An arginine on a strand of the target stands out at this binding site, offering a charged tip for salt bridges and a long aliphatic stem for nonpolar contact. Hydrophobic strand residues and a basic loop make up much of the remaining surface. The target is a bacterial peptidase S24/S26A/S26B/S26C domain-containing protein, possibly just one domain of it, and the binder is a 67-residue minibinder.

Target sequence: MNNTGCSAGTTEPFALRVIGDSMSPEFENGNIIIIDPAVPATHEAYVVIDYGGEILFGQYRVDEGRQWLHYLNPEHESIELLSQFEVKGVVIQRSTGRRKDLKHYNYSANQH

Starting binder sequence: SIEYRPTVQRIGDKVILFLLVKENGEWDYPGVYKTYDKNGNVLESEEEFESEEEKRVFEEFERKVLQ

The two are predicted to dock like this:
């Protein structure tokens, strides 16, 4: 997936349409997610990453020092992140496609 | 206040244009997008603009990306 990072600036949110069902039921195919590059990717945050030249969407998890891209749909196997990857940003909103029909995601509870 | 942010997603040969709206400090997805093939033909779209300004901003961005 080509991203809009170069044209959108490094700190500004951008949108992506969810493709496939790997994050179902929380994120369904066709949902629109708003990604904020300025939000740090912490354990259990929903992230968009560039891994090996591929743009992936999943839940970032850290388990005993190992890093994973976890898929919420159990029919999809999680990916252990064994090489360098780039976090493009963290999902801050999900839309079903209707205006003002948003779910907000707040990750500040993971910091002390 | 209202601010607009056009963004683009590129998937293989396809391009999807979105228009994000910031209202009262909060970004919102306005429900407007268009998907194009590699030749610029529209494959699908959702174009329910809430104002003439929103429409003009989107169409100006569309022209820039496709031209």
């Amino acid at each position: 997936m080509n991203n809009t990072g170069c044209s959108a600036g490094t700190t500004e949110p951008f949108a992506l349409r969810v493709i496939g069902d790997s994050m179902s039921p929380e994120f369904e195919n066709g949902n629109i997610i708003i990604i904020d590059p300025a939000v740090p990717a912490t354990h259990e945050a929903y992230v968009v990453i560039d891994y090996g030249g591929e743009i992936l969407f999943g839940q970032y998890r850290v388990d005993e020092g190992r890093q994973w891209l976890h898929y919420l749909n159990p029919e999809h196997e999680s990916i252990e992140l064994l090489s360098q990857f780039e976090v493009k940003g963290v999902v801050i909103q999900r839309s079903t496609g209707r205006r003002k029909d948003l779910k907000h995601y707040n990750y500040s509870a993971n910091q002390h | 206040s209202i601010e607009y942010r056009p963004t683009v997603q590129r998937i293989g040969d396809k391009v999807i244009l979105f228009l994000l709206v910031k209202e009262n400090g909060e970004w919102d997805y306005p429900g407007v997008y268009k998907t194009y093939d590699k030749n610029g033909n529209v494959l699908e779209s959702e174009e329910e603009f809430e104002s003439e300004e929103e429409k003009r901003v989107f169409e100006e961005f569309e022209r820039k990306v496709l031209q």

All structures and effects on binding described here come from computation rather than experiment. Each variant is made from, and compared with, the working design, meaning the best-ranked sequence up to that point.

What does T7W do in the binder's first strand?

Result: The variant ranks worse, and the starting sequence remains the working design. Tryptophan lies against target F14, as threonine does, but the pose shifts. Binder F18, L20 and E50 lose their packing against target I32, I34 and R99, respectively, which suggests that the bulky ring fits only at the expense of other contacts.

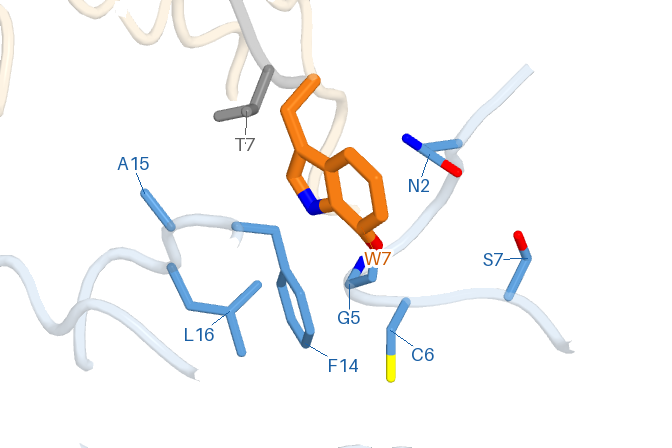
T7W near target F14, A15 and L16, with the old side chain gray, the new one orange and target residues blue. In every panel, a dashed line is a polar contact in that particular model; only those that persist from model to model count as bonds in the text.

How does P30A, in the loop after the binder's third strand, fare?

Result: Predicted affinity rises sharply, and P30A enters the working design. Both residues make a backbone hydrogen bond to target R99, but the binder repositions, adding hydrogen bonds from its T7 to the target A15 backbone and from its D28 to target Q93. Removing proline's ring may free the backbone to settle more favorably.

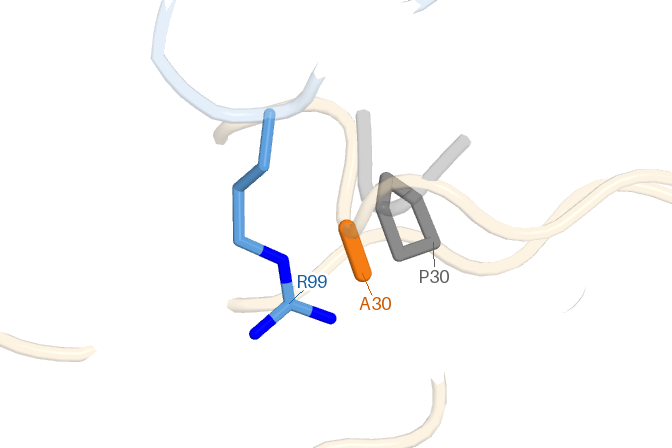
P30A beside target R99.

What if R5G in the first strand is paired with E46S in the fifth?

Result: The predicted effect is negative, so neither is kept. Binder R5 rests against target E12 and hydrogen-bonds to the target P13 backbone, while glycine holds no lasting contact. Binder T7 also loses its bond to target A15. Position 46 only grazes target G97 either way, making R5G the likelier cause, though it is not tested alone.

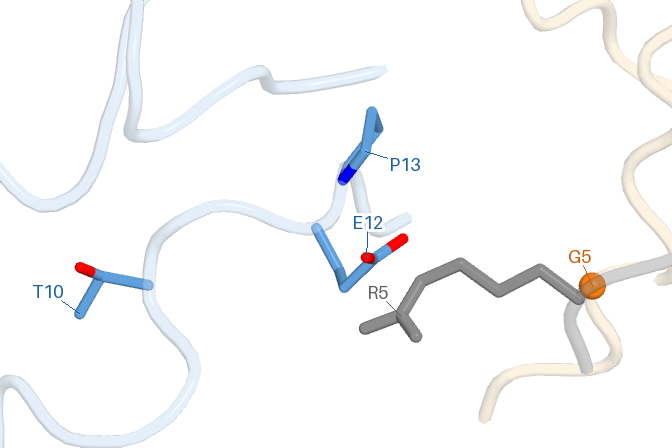
R5G with target T10, E12 and P13.

Does reversing a fifth-strand charge with E46K matter?

Result: The ranking is about the same, and E46 stays. Lysine lies against target G97, which glutamate only brushes, but the closer contact brings no evident benefit.

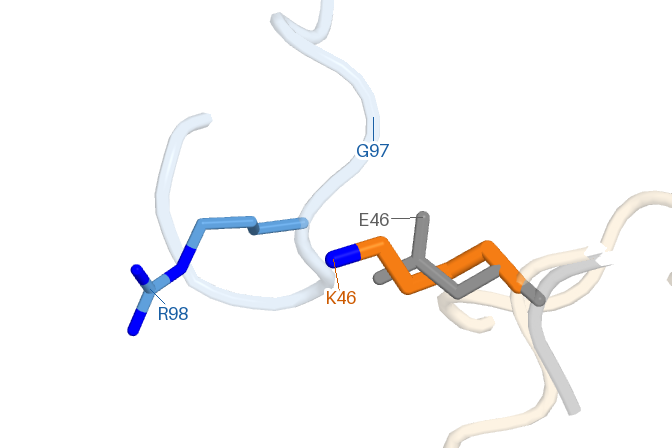
E46K near target G97 and R98.

What follows from T35Q in the fourth strand?

Result: Predicted affinity is essentially unchanged, and T35 is retained. The longer glutamine hydrogen-bonds to target R17, which threonine scarcely reaches. Such a bond may do little more than replace bonds to water.

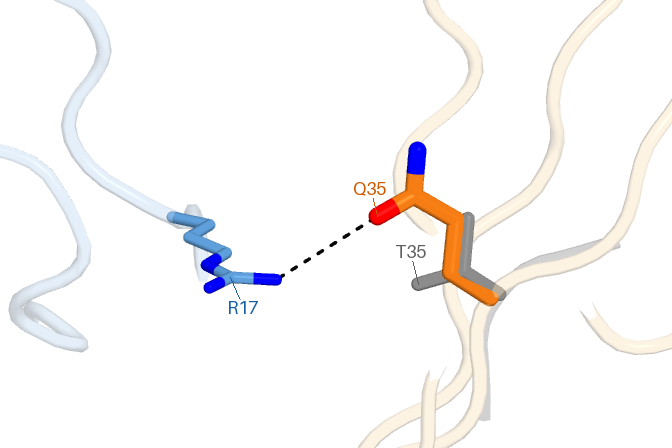
T35Q beside target R17.

How does Y33F, also in the fourth strand, compare?

Result: It ranks better and joins P30A in the working design. The ring still sits against target R17 and I32, while the hydrogen bond to R17 disappears with the hydroxyl. This spot appears to prefer a purely nonpolar ring, perhaps because the bond does not repay the cost of taking the hydroxyl out of water.

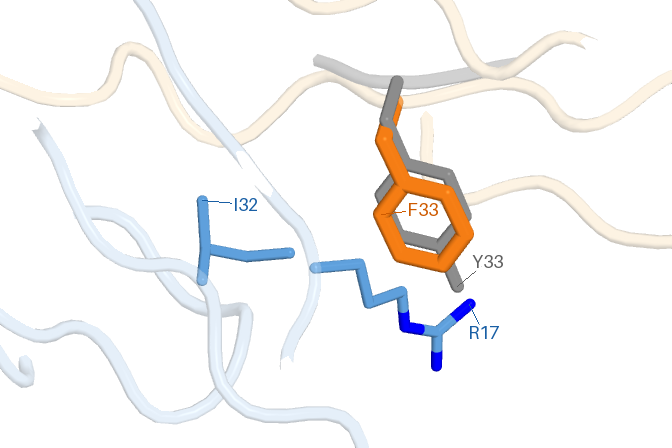
Y33F with target R17 and I32.

What happens with G31Y, in the loop before the fourth strand?

Result: Predicted affinity falls, so glycine stays. Where glycine just skims target R99, tyrosine meets target I32, G97 and R98 and hydrogen-bonds to the G97 backbone. However, the binder moves and its T7 loses the bond to target A15. The added contacts apparently do not make up for disturbing the loop or the pose.

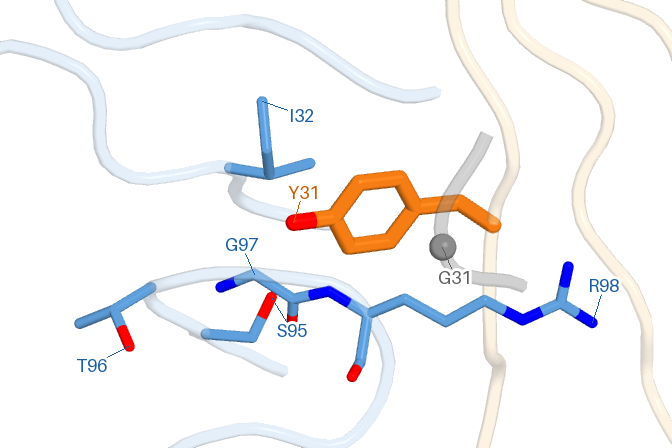
G31Y near target I32, G97 and R98, with the old binder superimposed on the new pose.

What comes of combining D28T in the third strand with E50K in the loop before the helix?

Result: The predicted effect is positive, and both are carried forward. Binder D28 hydrogen-bonds to target Q93 and H104 and contacts L102, all of which threonine hardly reaches. Binder K50 replaces a salt bridge to target R99 with a nearby like charge, and binder T7 loses its bond to target A15. In exchange, binder Y29 hydrogen-bonds to the target G97 backbone, and binder E46 and E48 settle against target R98. These gains may outweigh the losses, but neither substitution can be credited separately.

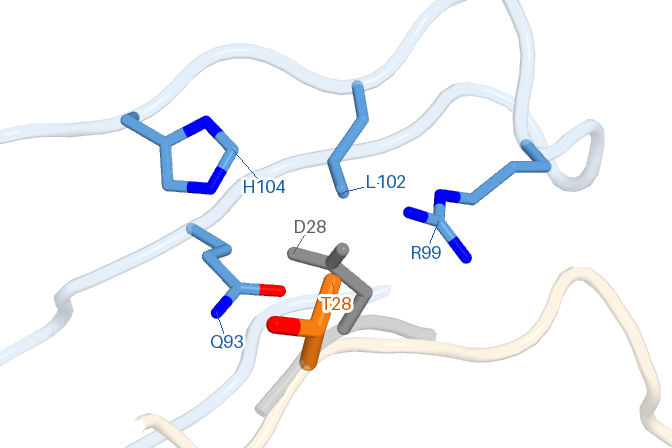
D28T among target Q93, R99, L102 and H104.

What is the effect of W27Y in the third strand?

Result: The predicted effect is neutral, and W27 remains. Tyrosine preserves the hydrogen bond to target E12, the contact with P13 and the backbone bond to Q93, and adds packing against E12. Either aromatic side chain seems to serve.

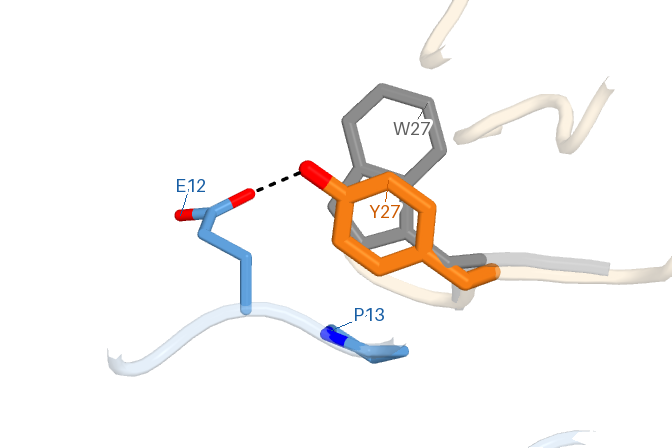
W27Y with target E12 and P13.

How do F33W in the fourth strand and K50M in the loop fare together?

Result: The variant ranks far worse and is set aside. Tryptophan keeps phenylalanine's contacts with target R17 and I32 but not G97, and binder L20 parts from target I34, although binder T7 regains its bond to target A15. Methionine removes the like charge near target R99 without making a stable contact. The larger ring may fit poorly, but the two effects cannot be separated.

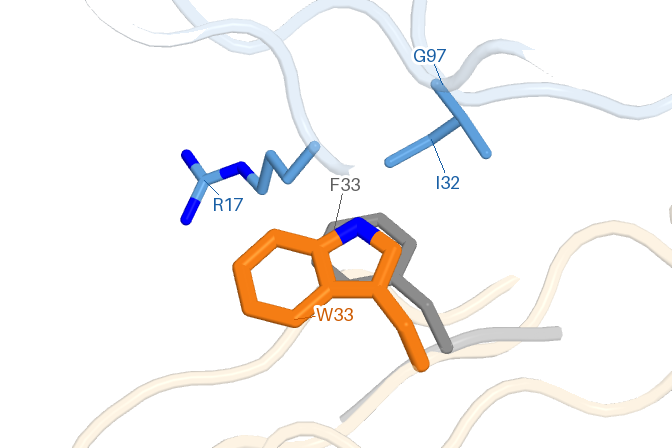
F33W with target R17, I32 and G97.

What does Y29Q do in the third strand?

Result: Predicted affinity is much lower, and Y29 stays. The tyrosine nestles among target I32, I34, S95, G97 and L102 and hydrogen-bonds to the G97 backbone. Glutamine retains the isoleucine contacts and a backbone bond to target Q93, and it hydrogen-bonds to S95, but it loses G97 and L102. A flexible amide probably cannot fill this partly hydrophobic space as the ring does.

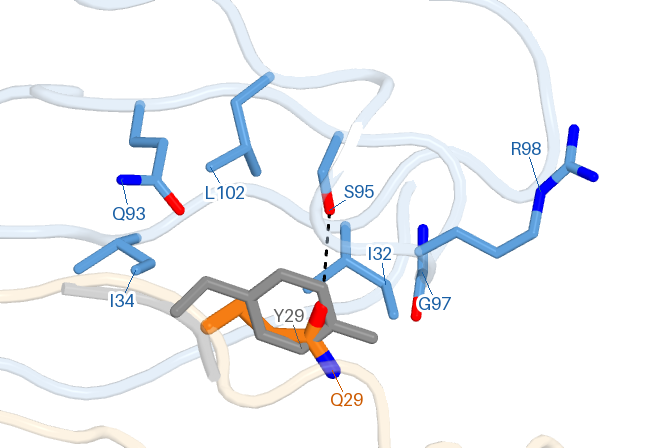
Y29Q among target I32, I34, S95, G97 and L102.

And Y29A at the same position?

Result: This also ranks far worse and is dropped. Of tyrosine's interactions, only the backbone bond to target Q93 survives, and binder E46 and E48 come away from target R98. A methyl group presumably leaves the space largely empty.

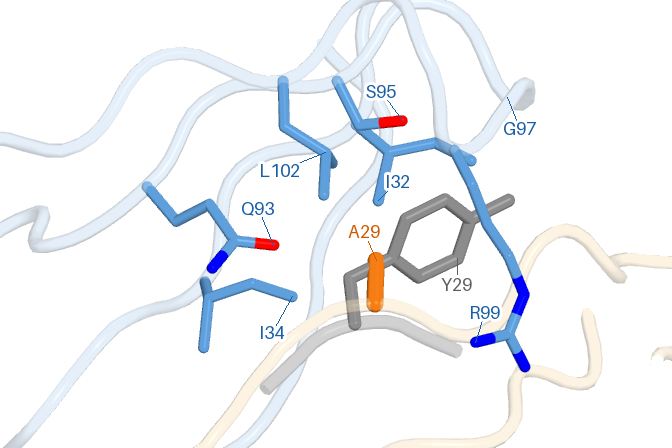
Y29A among target I32, I34, Q93 and L102.

What if R5N in the first strand accompanies F33E in the fourth?

Result: The predicted effect is strongly negative, and neither is adopted. Asparagine keeps arginine's bond to the target P13 backbone but loses T10 and E12. Glutamate forms a salt bridge with target R17 in place of the ring's packing against R17, I32 and G97. Binder Y29 also loses its bond to target G97, and binder E46 and E48 leave target R98. Lost nonpolar contact is a plausible cause, though either substitution could contribute.

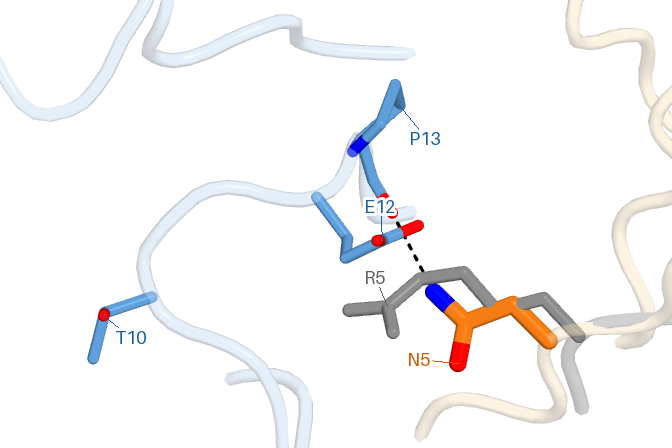
R5N with target T10, E12 and P13.

Does E23L in the second strand change the ranking?

Result: It ranks about level, and E23 is kept. Glutamate's salt bridge to target R99 gives way to a glancing contact from leucine, suggesting that this charge pair contributes little.

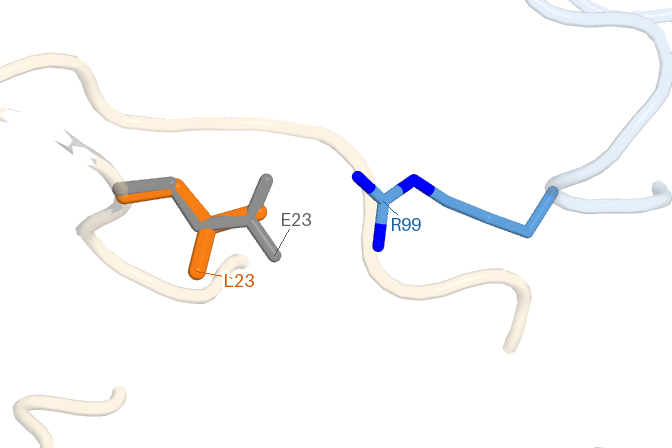
E23L beside target R99.

How does Q9N in the first strand compare?

Result: Predicted affinity falls steeply, so Q9 remains. Glutamine lies along target L16 and hydrogen-bonds to the R17 backbone. Asparagine, a methylene shorter, bonds to the target A15 backbone instead, while binder T7 and L20 lose contact with target F14 and P13, respectively. The amide's reach seems to matter.

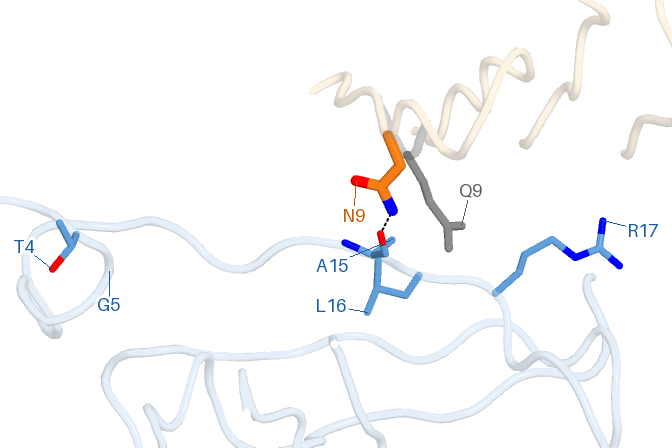
Q9N with target A15, L16 and R17.

What follows from G31A in the loop before the fourth strand?

Result: Predicted affinity is lower, and glycine is retained. Alanine lacks even glycine's faint contacts with target G97 and R99, and binder Y29 loses its bond to G97. Since small and large replacements both rank worse, the loop may depend on glycine's backbone freedom.

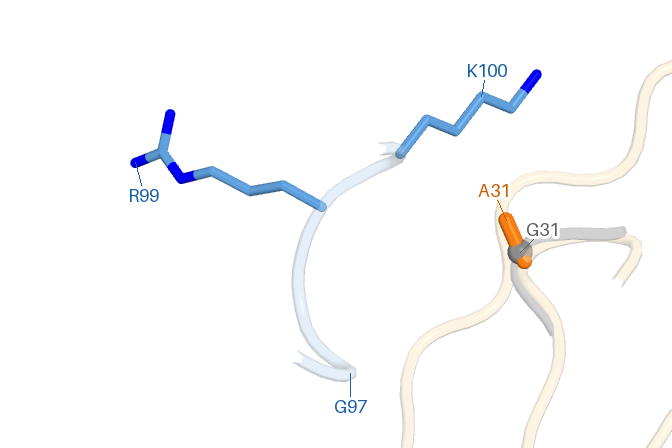
G31A near target G97, R99 and K100.

What happens with Y29L in the third strand?

Result: The variant ranks far worse and is not kept. Of tyrosine's partners, leucine holds only target I32, and the hydrogen bonds to Q93 and G97 are gone. Binder E48 also loses target R98 and R99. Hydrophobicity alone appears insufficient here.

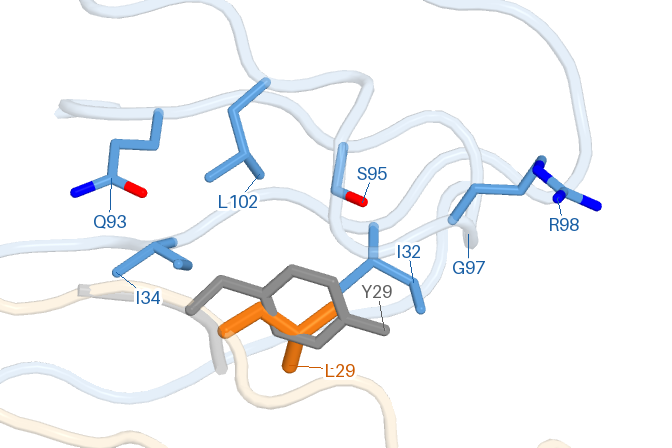
Y29L among target I32, I34, Q93 and G97.

What is the effect of F18V in the second strand?

Result: The predicted effect is large and negative, so F18 stays. Phenylalanine spans target A15, L16, R17 and I32, whereas valine reaches only A15 and I32. Binder T7 loses target F14, and binder Y29 loses target G97, suggesting that the ring also helps seat other parts of the interface.

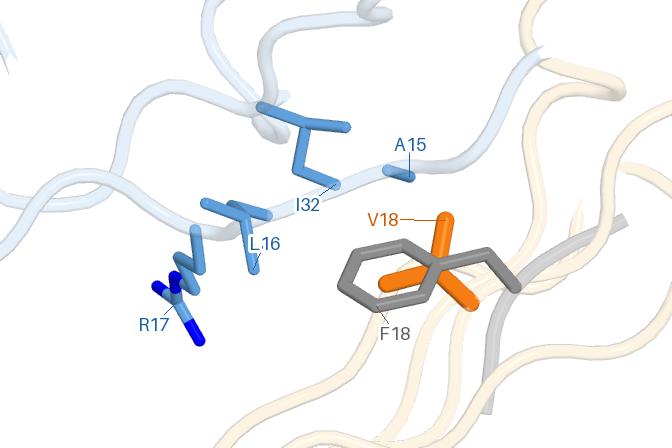
F18V with target A15, L16, R17 and I32.

How does Y29M in the third strand fare?

Result: Predicted affinity is far lower, and the working design keeps tyrosine. Methionine maintains contact with target I32, I34 and S95 and the backbone bond to Q93, but misses G97 and L102. Every replacement tried here loses those partners, so tyrosine's reach to the target loop is probably important.

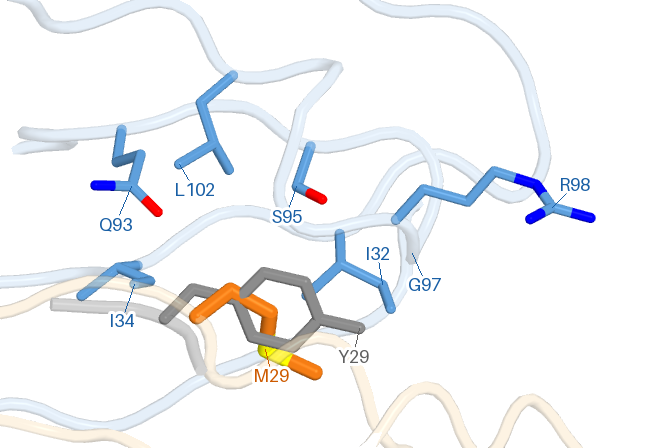
Y29M among target I32, I34, S95, G97 and L102.

The best design overall carries D28T, P30A, Y33F and E50K. It ranks far better than the start, and its interface is predicted with confidence.

Final binder sequence: SIEYRPTVQRIGDKVILFLLVKENGEWTYAGVFKTYDKNGNVLESEEEFKSEEEKRVFEEFERKVLQ

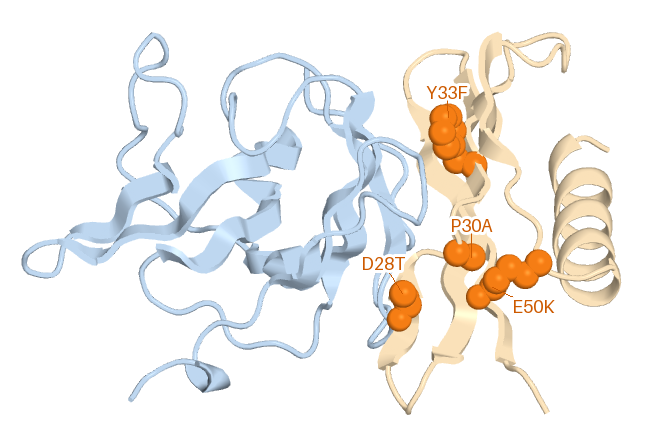
The final complex, with the target pale blue, the binder pale orange and side chains that differ from the start as orange spheres.

What does this target want from a binder?

The predictions favor aromatic side chains around target I32 and R17: phenylalanine at binder positions 18 and 33, and tyrosine at 29, reaching from the target's hydrophobic strand to its G97 and L102. They also favor glutamine at binder position 9, long enough to bond to the target R17 backbone, and a binder loop with alanine rather than proline at 30 and glycine at 31. Binder position 27 accepts tryptophan or tyrosine. Support for binder R5, T28 and K50 comes only from paired substitutions.

On the binder, the predictions argue against shortening residues 9 or 18, replacing the ring at 29, adding a side chain at 31 or placing tryptophan at 7. Tryptophan and glutamate at 33 are suspect too, though neither is tested alone. Individual polar contacts from positions 23 and 35, and the charge at 46, appear to matter much less than well-fitted rings and a loop free to settle against the target.